Substitutions in a nanobody against a DUF448 domain-containing protein

The target is a DUF448 domain-containing protein from an Actinomycetes bacterium: MSPVRTCVGCREQAPSNEMLRCTTDGIRVHFGRNEPGRGAWTHPLEACVTQADRRRAWSRALKVAGPLDTSALLEELLVKNGHERAV

The starting nanobody, numbered sequentially like the target, is: QVQLVESGGGVVQPGRSLRLSCAASGSLFGLIIMGWYRQAPGKQRELVASIGGASGATNYADSVKGRFTISRDNSKNTMYLQMNSLKPEDTAVYYCYALKYEEDDDGNEYPNAYWGQGTQVTVSS

Predicted structure:
Amino acid sequence: MSPVRTCVGCREQAPSNEMLRCTTDGIRVHFGRNEPGRGAWTHPLEACVTQADRRRAWSRALKVAGPLDTSALLEELLVKNGHERAV
Amino acid sequence: QVQLVESGGGVVQPGRSLRLSCAASGSLFGLIIMGWYRQAPGKQRELVASIGGASGATNYADSVKGRFTISRDNSKNTMYLQMNSLKPEDTAVYYCYALKYEEDDDGNEYPNAYWGQGTQVTVSS
């Protein structure tokens, strides 16, 4: 049974195997289910990523100082959800 | 690899119902979520409904809440969308969608999306 995690965006709980794990290099947030280090979880929905941005929740969840760039993460999620990649 | 095949689309009058099916073949190991998107002419593709891969928790677009119901039959690897009280605004191509974890060349797991070819739903007098 997958551990229950809290979505960084909507703050609702779900099994971790129904979420996307995100990590950071200290500058950017990216997907990385098995990457080492601290993770944050989000539903695979654009609204959850953008809600976490508005709440500045990424830095808190990943326990890093300063703001993190989520633009690449959001663009990749939009492409997976059927939107065309911006040039 | 996963293949998704939609069926059940058609032309119906407003107020009627349709049931869409999405048959999945291949391995659903690592399934994160399944769902339905739709795209009307001149509009962006939009999420209609989704269902969690393990939990079965559902999510719906505001425009379809109370009228549409998503479900899965795991014994048949089939997802359904029951569409009641159809409106002309529901006219679109409906796409089956799945997101699952897959392993990349470095052994890291990443989410990968799969799409069906789409089925047309037309609601008109």
């Amino acid at each position: 049974m997958s551990p229950v995690r809290t979505c960084v965006g909507c703050r609702e709980q779900a099994p971790s195997n129904e979420m996307l794990r995100c990590t950071t290099d200290g500058i950017r947030v990216h997907f990385g289910r098995n990457e080492p280090g601290r993770g944050a979880w989000t539903h695979p929905l654009e609204a959850c990523v953008t809600q976490a941005d508005r709440r500045r929740a990424w830095s808190r969840a990943l326990k890093v100082a300063g703001p993190l760039d989520t633009s690449a993460l959001l663009e990749e999620l939009l492409v997976k959800n059927g939107h065309e990649r911006a040039v | 690899q996963v293949q998704l095949v939609e069926s059940g689309g058609g032309v119906v009058q407003p107020g009627r119902s349709l049931r869409l099916s999405c048959a999945a073949s291949g391995s659903l190991f690592g399934l994160i979520i399944m769902g339905w998107y739709r795209q009307a002419p001149g509009k962006q593709r939009e999420l209609v409904a989704s269902i969690g891969g393990a939990s079965g928790a559902t999510n719906y677009a505001d425009s379809v809440k109370g009228r549409f119901t998503i479900s899965r039959d795991n014994s048949k690897n089939t997802m359904y969308l029951q569409m009641n009280s159809l409106k002309p605004e529901d006219t679109a191509v409906y796409y089956c969608y799945a997101l699952k974890y897959e392993e990349d060349d470095d052994g890291n797991e990443y989410p990968n999306a799969y799409w069906g070819q789409g089925t047309q739903v037309t609601v008109s007098s």

Every structure and every effect on binding described here comes from computation, not experiment.

The first mutant carries L99V and A113K in CDR3, and it is a poorer predicted binder than the starting design, which is kept. Leu99 originally packs on target Pro44, and Ala113 on target Lys80. The mutant cannot be placed reliably, but a shorter valine might lose reach, and a lysine might repel Lys80.

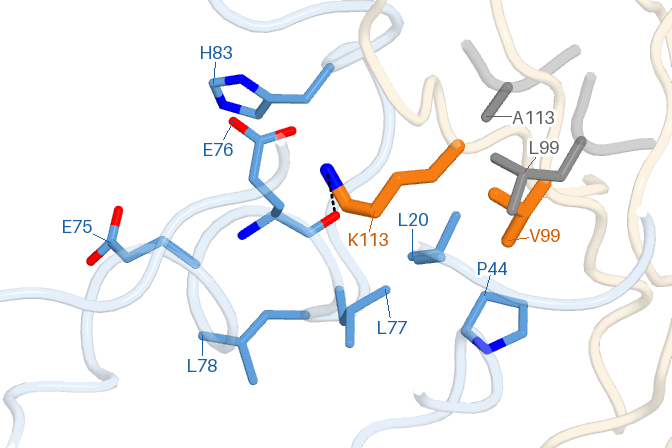
L99V and A113K near target Pro44 and Leu78, with old side chains gray, new ones orange and target residues blue. These views use one predicted model apiece and draw its polar contacts as dashes; some don't hold up in repeat predictions, and the text doesn't count them.

With L31G in CDR1 and L99N and N112E in CDR3, computed binding goes down. In the starting design Leu31 grazes target Asn17 and Asn112 makes no lasting contact, leaving Leu99, against target Pro44, as the only substantial contact changed. Polar asparagine may suit that ring poorly, though the mutant's position is too uncertain to tell.

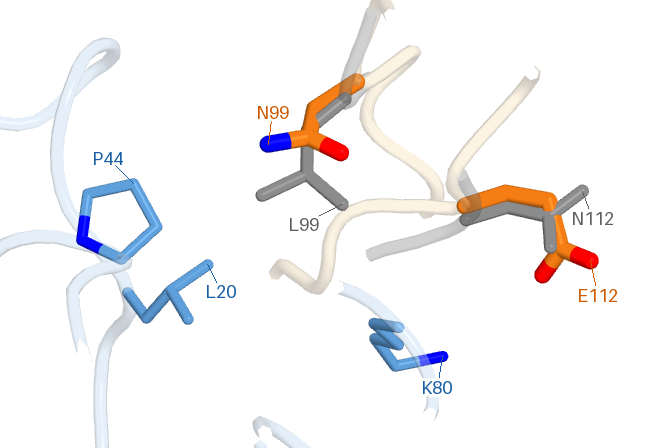
L99N and N112E overlaid on the earlier pose, near target Leu20, Pro44 and Lys80.

Combining A54N in CDR2 with Y97E in CDR3 leaves predicted binding about the same, so neither is adopted. Asn54 keeps alanine's packing and backbone hydrogen bond with target Glu18 and adds a hydrogen bond to target Asn17. Glu97 brushes target Asn81, where tyrosine had no stable contact. An extra hydrogen bond need not bring a net gain.

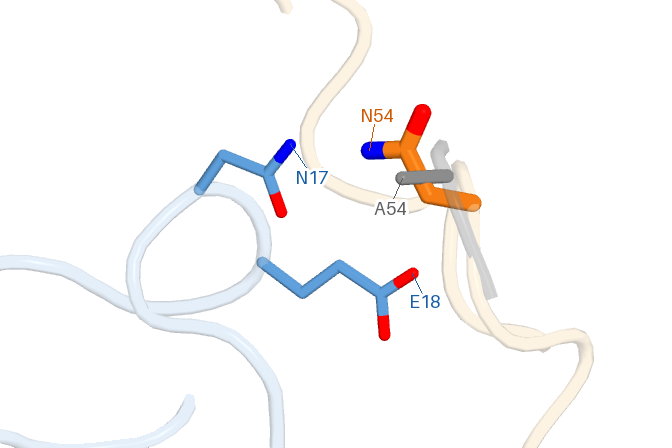
A54N beside target Asn17 and Glu18.

A mutant with G56R in CDR2 and Y101P in CDR3 is predicted to bind worse than the start and has no dependable pose. Gly56 only skims target Glu18, whereas Tyr101 packs on target Arg33 and hydrogen-bonds to the backbone of target Met19. Proline offers neither an aromatic face nor a hydroxyl, a plausible source of the loss.

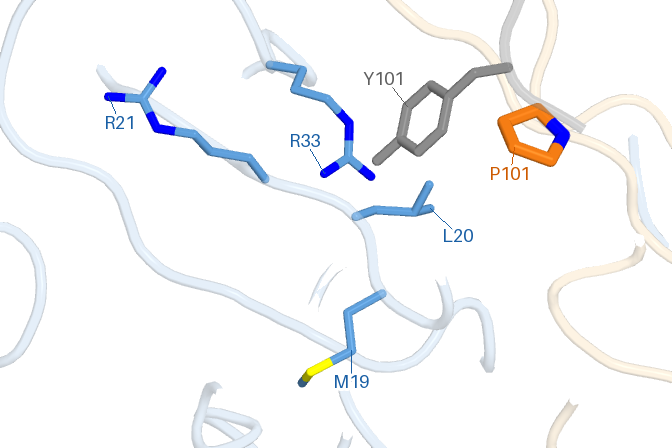
Y101P near target Met19 and Arg33.

Next come I33V in CDR1 and N108R in CDR3, and predicted binding is stronger. Asn108 hardly reached target Asn34, but arginine packs on target Glu35 and forms a salt bridge with it, while the binder's Gly107 gains a backbone hydrogen bond to Asn34. Val33 touches target Pro44 less than isoleucine did, so the charge pairing is the likelier benefit. This becomes the best design so far.

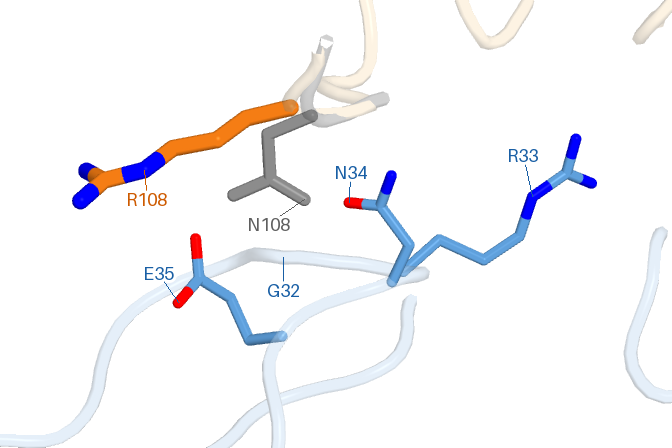
N108R beside target Asn34 and Glu35.

Making Y101W and R108N in CDR3 of that design gives a much poorer predicted binder, with no trustworthy placement. Returning to asparagine removes the charge that pairs with target Glu35, and tryptophan lacks the hydroxyl Tyr101 can offer the backbone of target Met19 and Arg21. Either loss could contribute, and the pair is dropped.

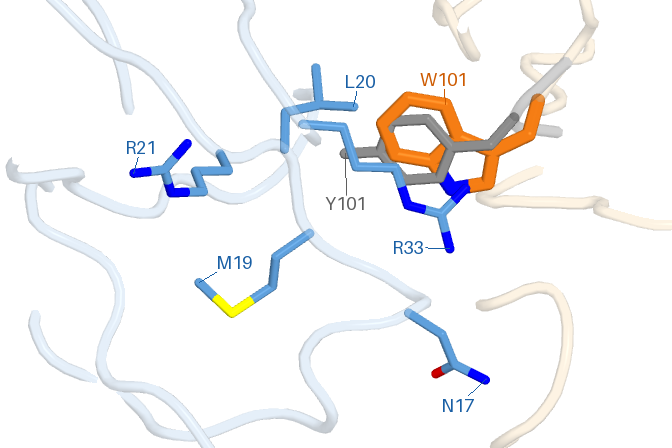
Y101W near target Met19, Arg21 and Arg33.

When G53N in CDR2 accompanies Y101E and R108N in CDR3, computed binding goes down sharply. The substitutions touch Gly53's backbone hydrogen bond to target Glu18, Tyr101's packing on target Arg33 and Arg108's salt bridge with target Glu35. Glutamate might seem a natural partner for Arg33, but no credible pose emerges to support that.

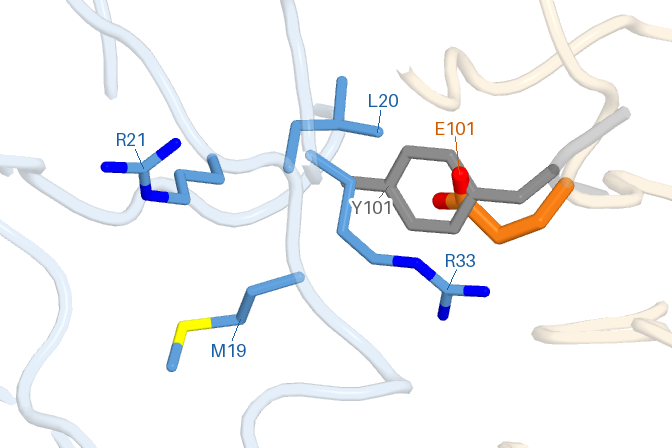
Y101E overlaid on the earlier pose, near target Arg21 and Arg33.

The mutant with G52A and G53S in CDR2 and Y101W in CDR3 is predicted to bind far better, and all three are carried forward. Ala52 packs on target Glu18, which glycine only grazed, while positions 53 and 54 give up their backbone hydrogen bonds to it. Trp101 trades tyrosine's hydrogen bonds for broader packing on target Leu20, Gly32 and Arg33.

The whole nanobody also shifts. Framework Tyr37 moves from target Asn81 to Leu78, Tyr97 lets go of Asn81, and Val33 and Asn59 pack on target Pro44 and Leu45, respectively. Better hydrophobic packing may explain the gain. Since Y101W fared badly alongside R108N, its value seems to depend on the accompanying residues.

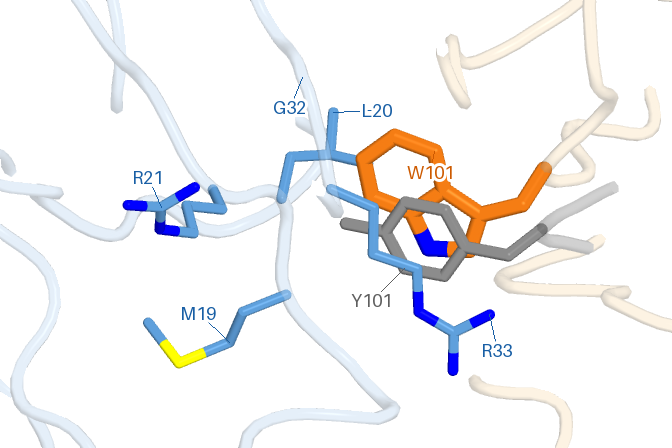
Y101W beside target Leu20, Gly32 and Arg33.

Adding K100L, D104N and D105E in CDR3 yields a better predicted binder, now the best design so far. Asp104 lay close to target Glu84, and neutral asparagine probably relieves that repulsion. Positions 100 and 105 have no persistent target contact before or after. Elsewhere Tyr110 gains a hydrogen bond to target Glu35, although Asn59 leaves target Leu45 and some contact with target Asn34 is lost.

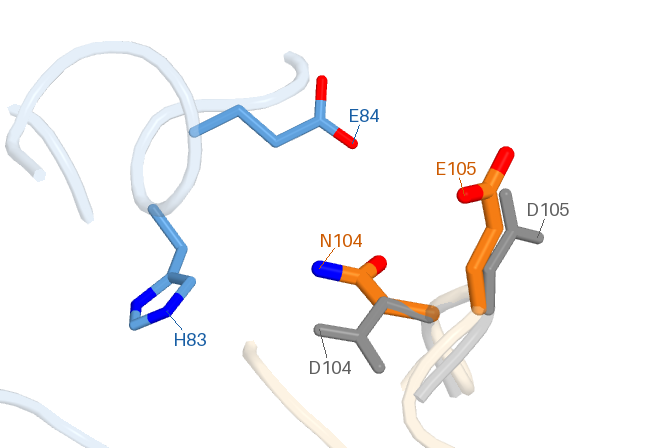
D104N and D105E near target His83 and Glu84.

With P111T and Y114F in CDR3, predicted binding is much weaker than for the best design so far, and the pose is unresolved. Pro111 normally packs on target Phe31, and Tyr114 on target Lys80. Phenylalanine keeps the ring, so I suspect the loss of proline, which both stiffens the loop and offers a nonpolar surface.

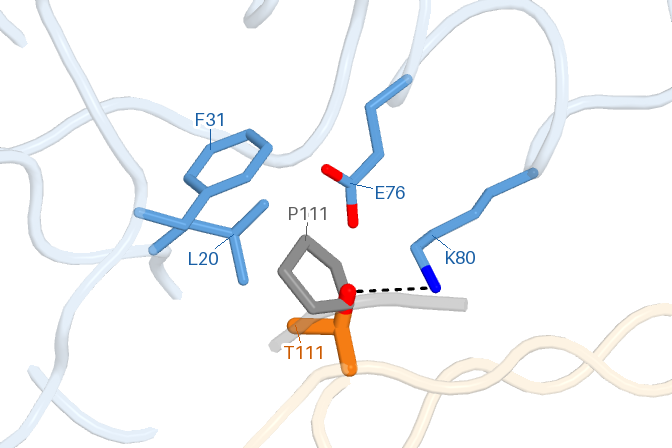
P111T near target Leu20 and Phe31.

S50F in CDR2, together with R108P and A113G in CDR3, makes a far poorer predicted binder that cannot be positioned with confidence. Phenylalanine adds bulk where Ser50 just touches target Leu45. Proline cannot form Arg108's salt bridge with target Glu35, and glycine lacks the methyl that Ala113 sets against target Leu78 and Val79. Any of these could be costly.

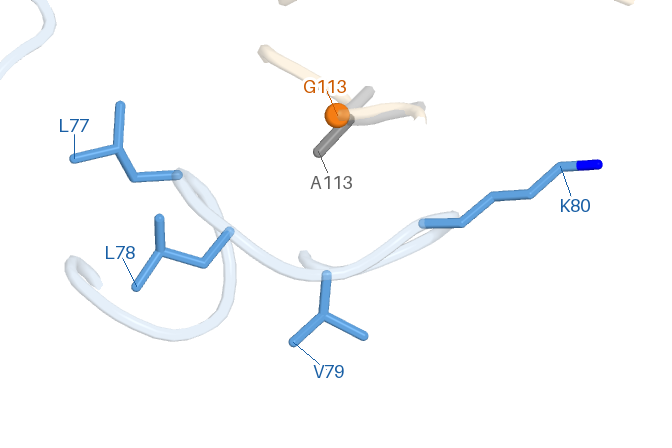
A113G overlaid on the earlier pose, near target Leu78 and Val79.

For A52V, A54V and S55A, all in CDR2, computed binding goes down steeply. Val52 still packs on target Glu18, and Val54 rests on target Asn17, which alanine scarcely reached. Ala55, however, swaps serine's hydrogen bond to Glu18 for simple packing. Surrounding a carboxylate with nonpolar groups while removing its partner is a plausible penalty.

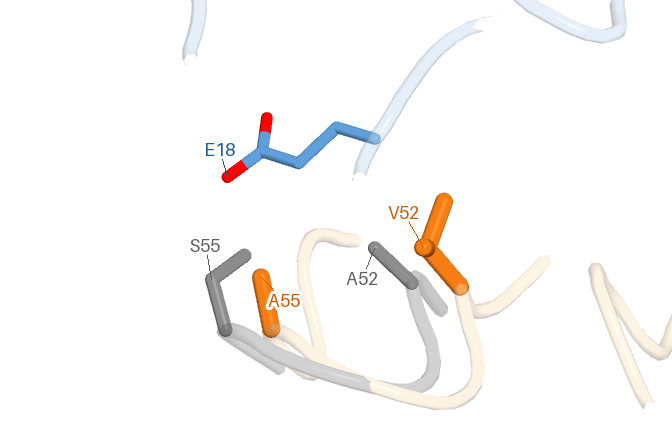
A52V and S55A beside target Glu18.

The CDR3 combination L99P, A113D and Y114F is predicted to bind much worse, and its placement is unreliable. In the best design so far, Leu99 packs on target Leu20 and Leu77, Ala113 on target Leu78 and Val79, and Tyr114 on target Lys80. Proline may distort the binder's backbone, and aspartate would bring charge to a hydrophobic patch.

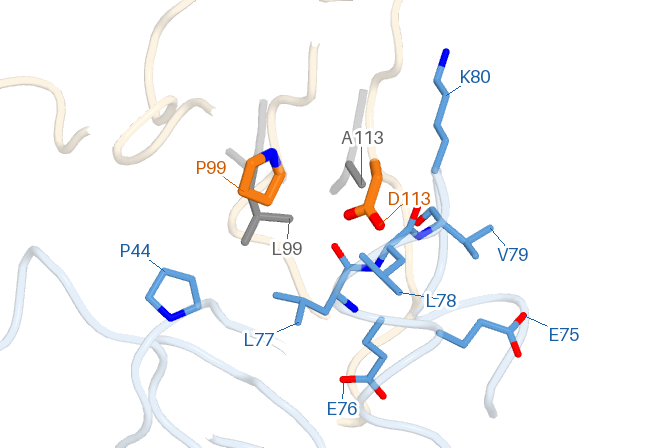
L99P and A113D overlaid on the earlier pose, near target Leu77, Leu78 and Val79.

With N104Y and N112S in CDR3, predicted binding is essentially unchanged, and the best design so far stands. Tyr104 packs on target Glu84, which asparagine only brushed, and hydrogen-bonds to target Asn81. Ser112 keeps the hydrogen bond to Asn81's backbone but loses packing on target Lys80, while Ala113 gains backbone hydrogen bonds with target Val79 and Lys80. Gains and losses may cancel.

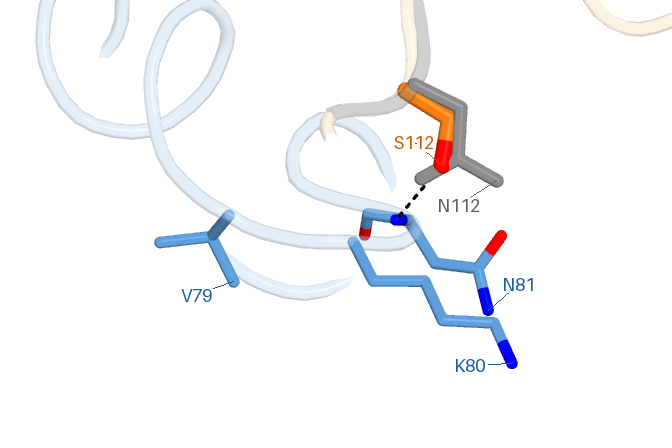
N112S beside target Val79, Lys80 and Asn81.

Introducing Y97F, Y110W and P111V into CDR3 leaves predicted binding far weaker, without a convincing pose. Tyr97 had hydrogen-bonded to the backbone of target Leu77, and Tyr110 to target Glu35 while packing on target His83. Both hydroxyls disappear, along with the proline that rests on target Phe31, so these seemingly mild substitutions may remove quite specific interactions.

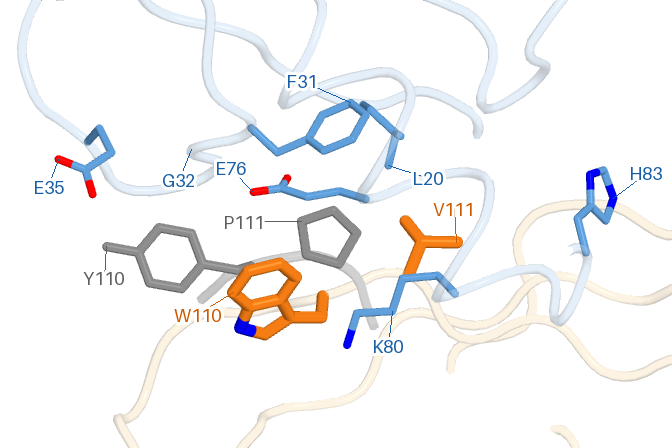
Y110W and P111V near target Phe31, Glu35 and His83.

A mutant bearing G107T, Y110K and P111F in CDR3 is a much poorer predicted binder. Neither Thr107 nor Lys110 holds a contact, so glycine's light touch on target Asn34 and tyrosine's hold on target Glu35 and His83 are gone. Phe111 reaches target Leu20 and Lys80 as well as Phe31, but the pose shifts: Tyr37 and Tyr97 abandon target Glu46, Leu77 and Leu78 and return to Asn81. This resembles the earlier, less favored arrangement.

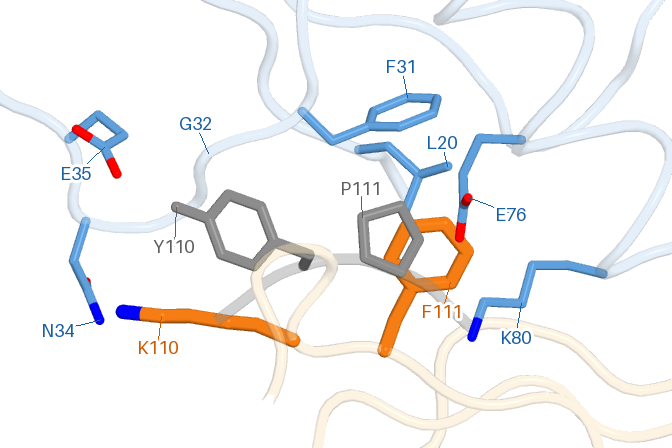
Y110K and P111F near target Phe31, Glu35 and Lys80.

Pairing A52Y in CDR2 with Y97W in CDR3 sends computed binding a long way down. Tyr52 packs on target Pro44 as well as Glu18, and Trp97 preserves the hydrogen bond to the backbone of target Leu77. Yet Ile32, Tyr110 and Ala113 lose their packing on target Pro44, His83 and Val79, respectively, suggesting that the larger rings disturb the fit elsewhere.

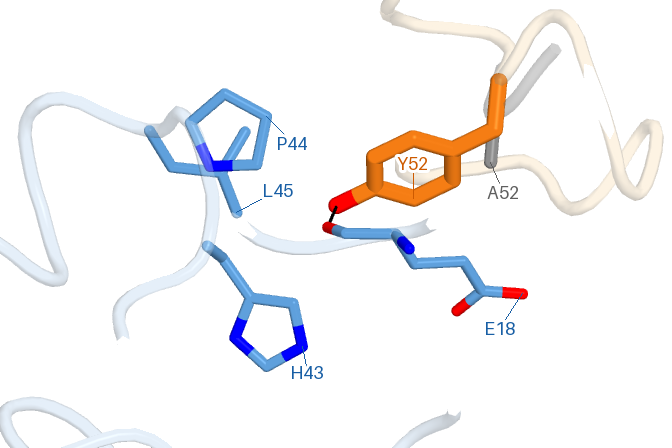
A52Y near target Glu18 and Pro44.

With I32L in CDR1 and Y110N and A113G in CDR3, the nanobody is predicted to bind far worse. Leu32 packs on target Glu18, Met19 and Leu20 instead of Pro44. Asn110 gives up tyrosine's contacts with target Glu35 and His83, and Gly113 loses target Leu78 and Val79. Tyr37, Leu99 and Asn112 also shed contacts, so the new CDR1 packing apparently cannot offset a broad loosening.

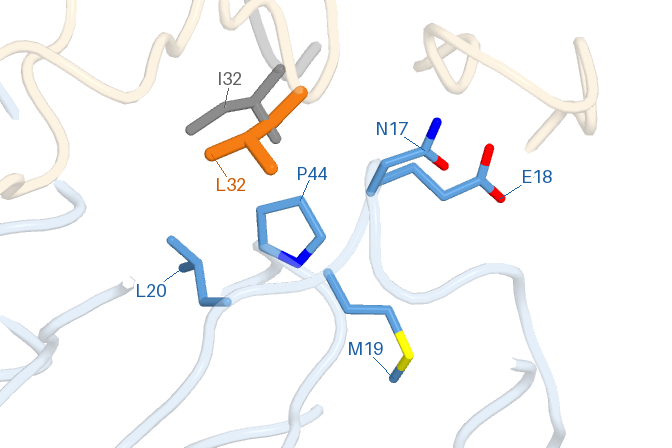
I32L near target Glu18, Met19, Leu20 and Pro44.

The best design overall carries I33V, G52A, G53S, K100L, Y101W, D104N, D105E and N108R. Its interface is modelled with confidence, and it is a far better predicted binder than the start: QVQLVESGGGVVQPGRSLRLSCAASGSLFGLIVMGWYRQAPGKQRELVASIASASGATNYADSVKGRFTISRDNSKNTMYLQMNSLKPEDTAVYYCYALLWEENEDGREYPNAYWGQGTQVTVSS

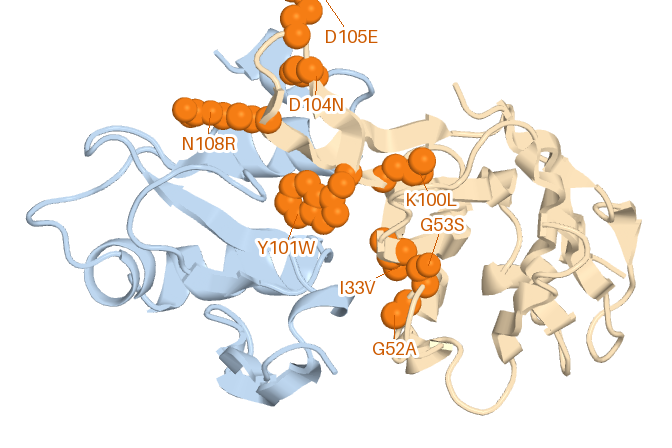
The final complex, with the target pale blue, the binder pale orange and side chains that differ from the start as orange spheres.

Taken together, the predictions favor a binder that covers this target's hydrophobic surface, mainly through CDR3. That means leucine at 99 against target Leu20 and Leu77, tryptophan at 101 over Leu20, Gly32 and Arg33, proline at 111 on Phe31, and alanine at 113 against Leu78 and Val79. The binder's Ile32 and Val33 cover target Pro44, framework Tyr37 and Trp115 meet target Leu78, and Asn112 and Tyr114 lie against target Lys80.

Around that packing, the predictions favor matched polar partners: Arg108 and Tyr110 for target Glu35, Glu109 for target Arg33, Ser55 with a small Ala52 for target Glu18, Tyr37 for target Glu46, and Tyr97 for the backbone of target Leu77. They argue against an acid at 104 near target Glu84, bulk at 52, charge or glycine at 113, and replacing Leu99, Tyr110 or Pro111. Because every mutant combines substitutions, these preferences for individual positions remain inferences.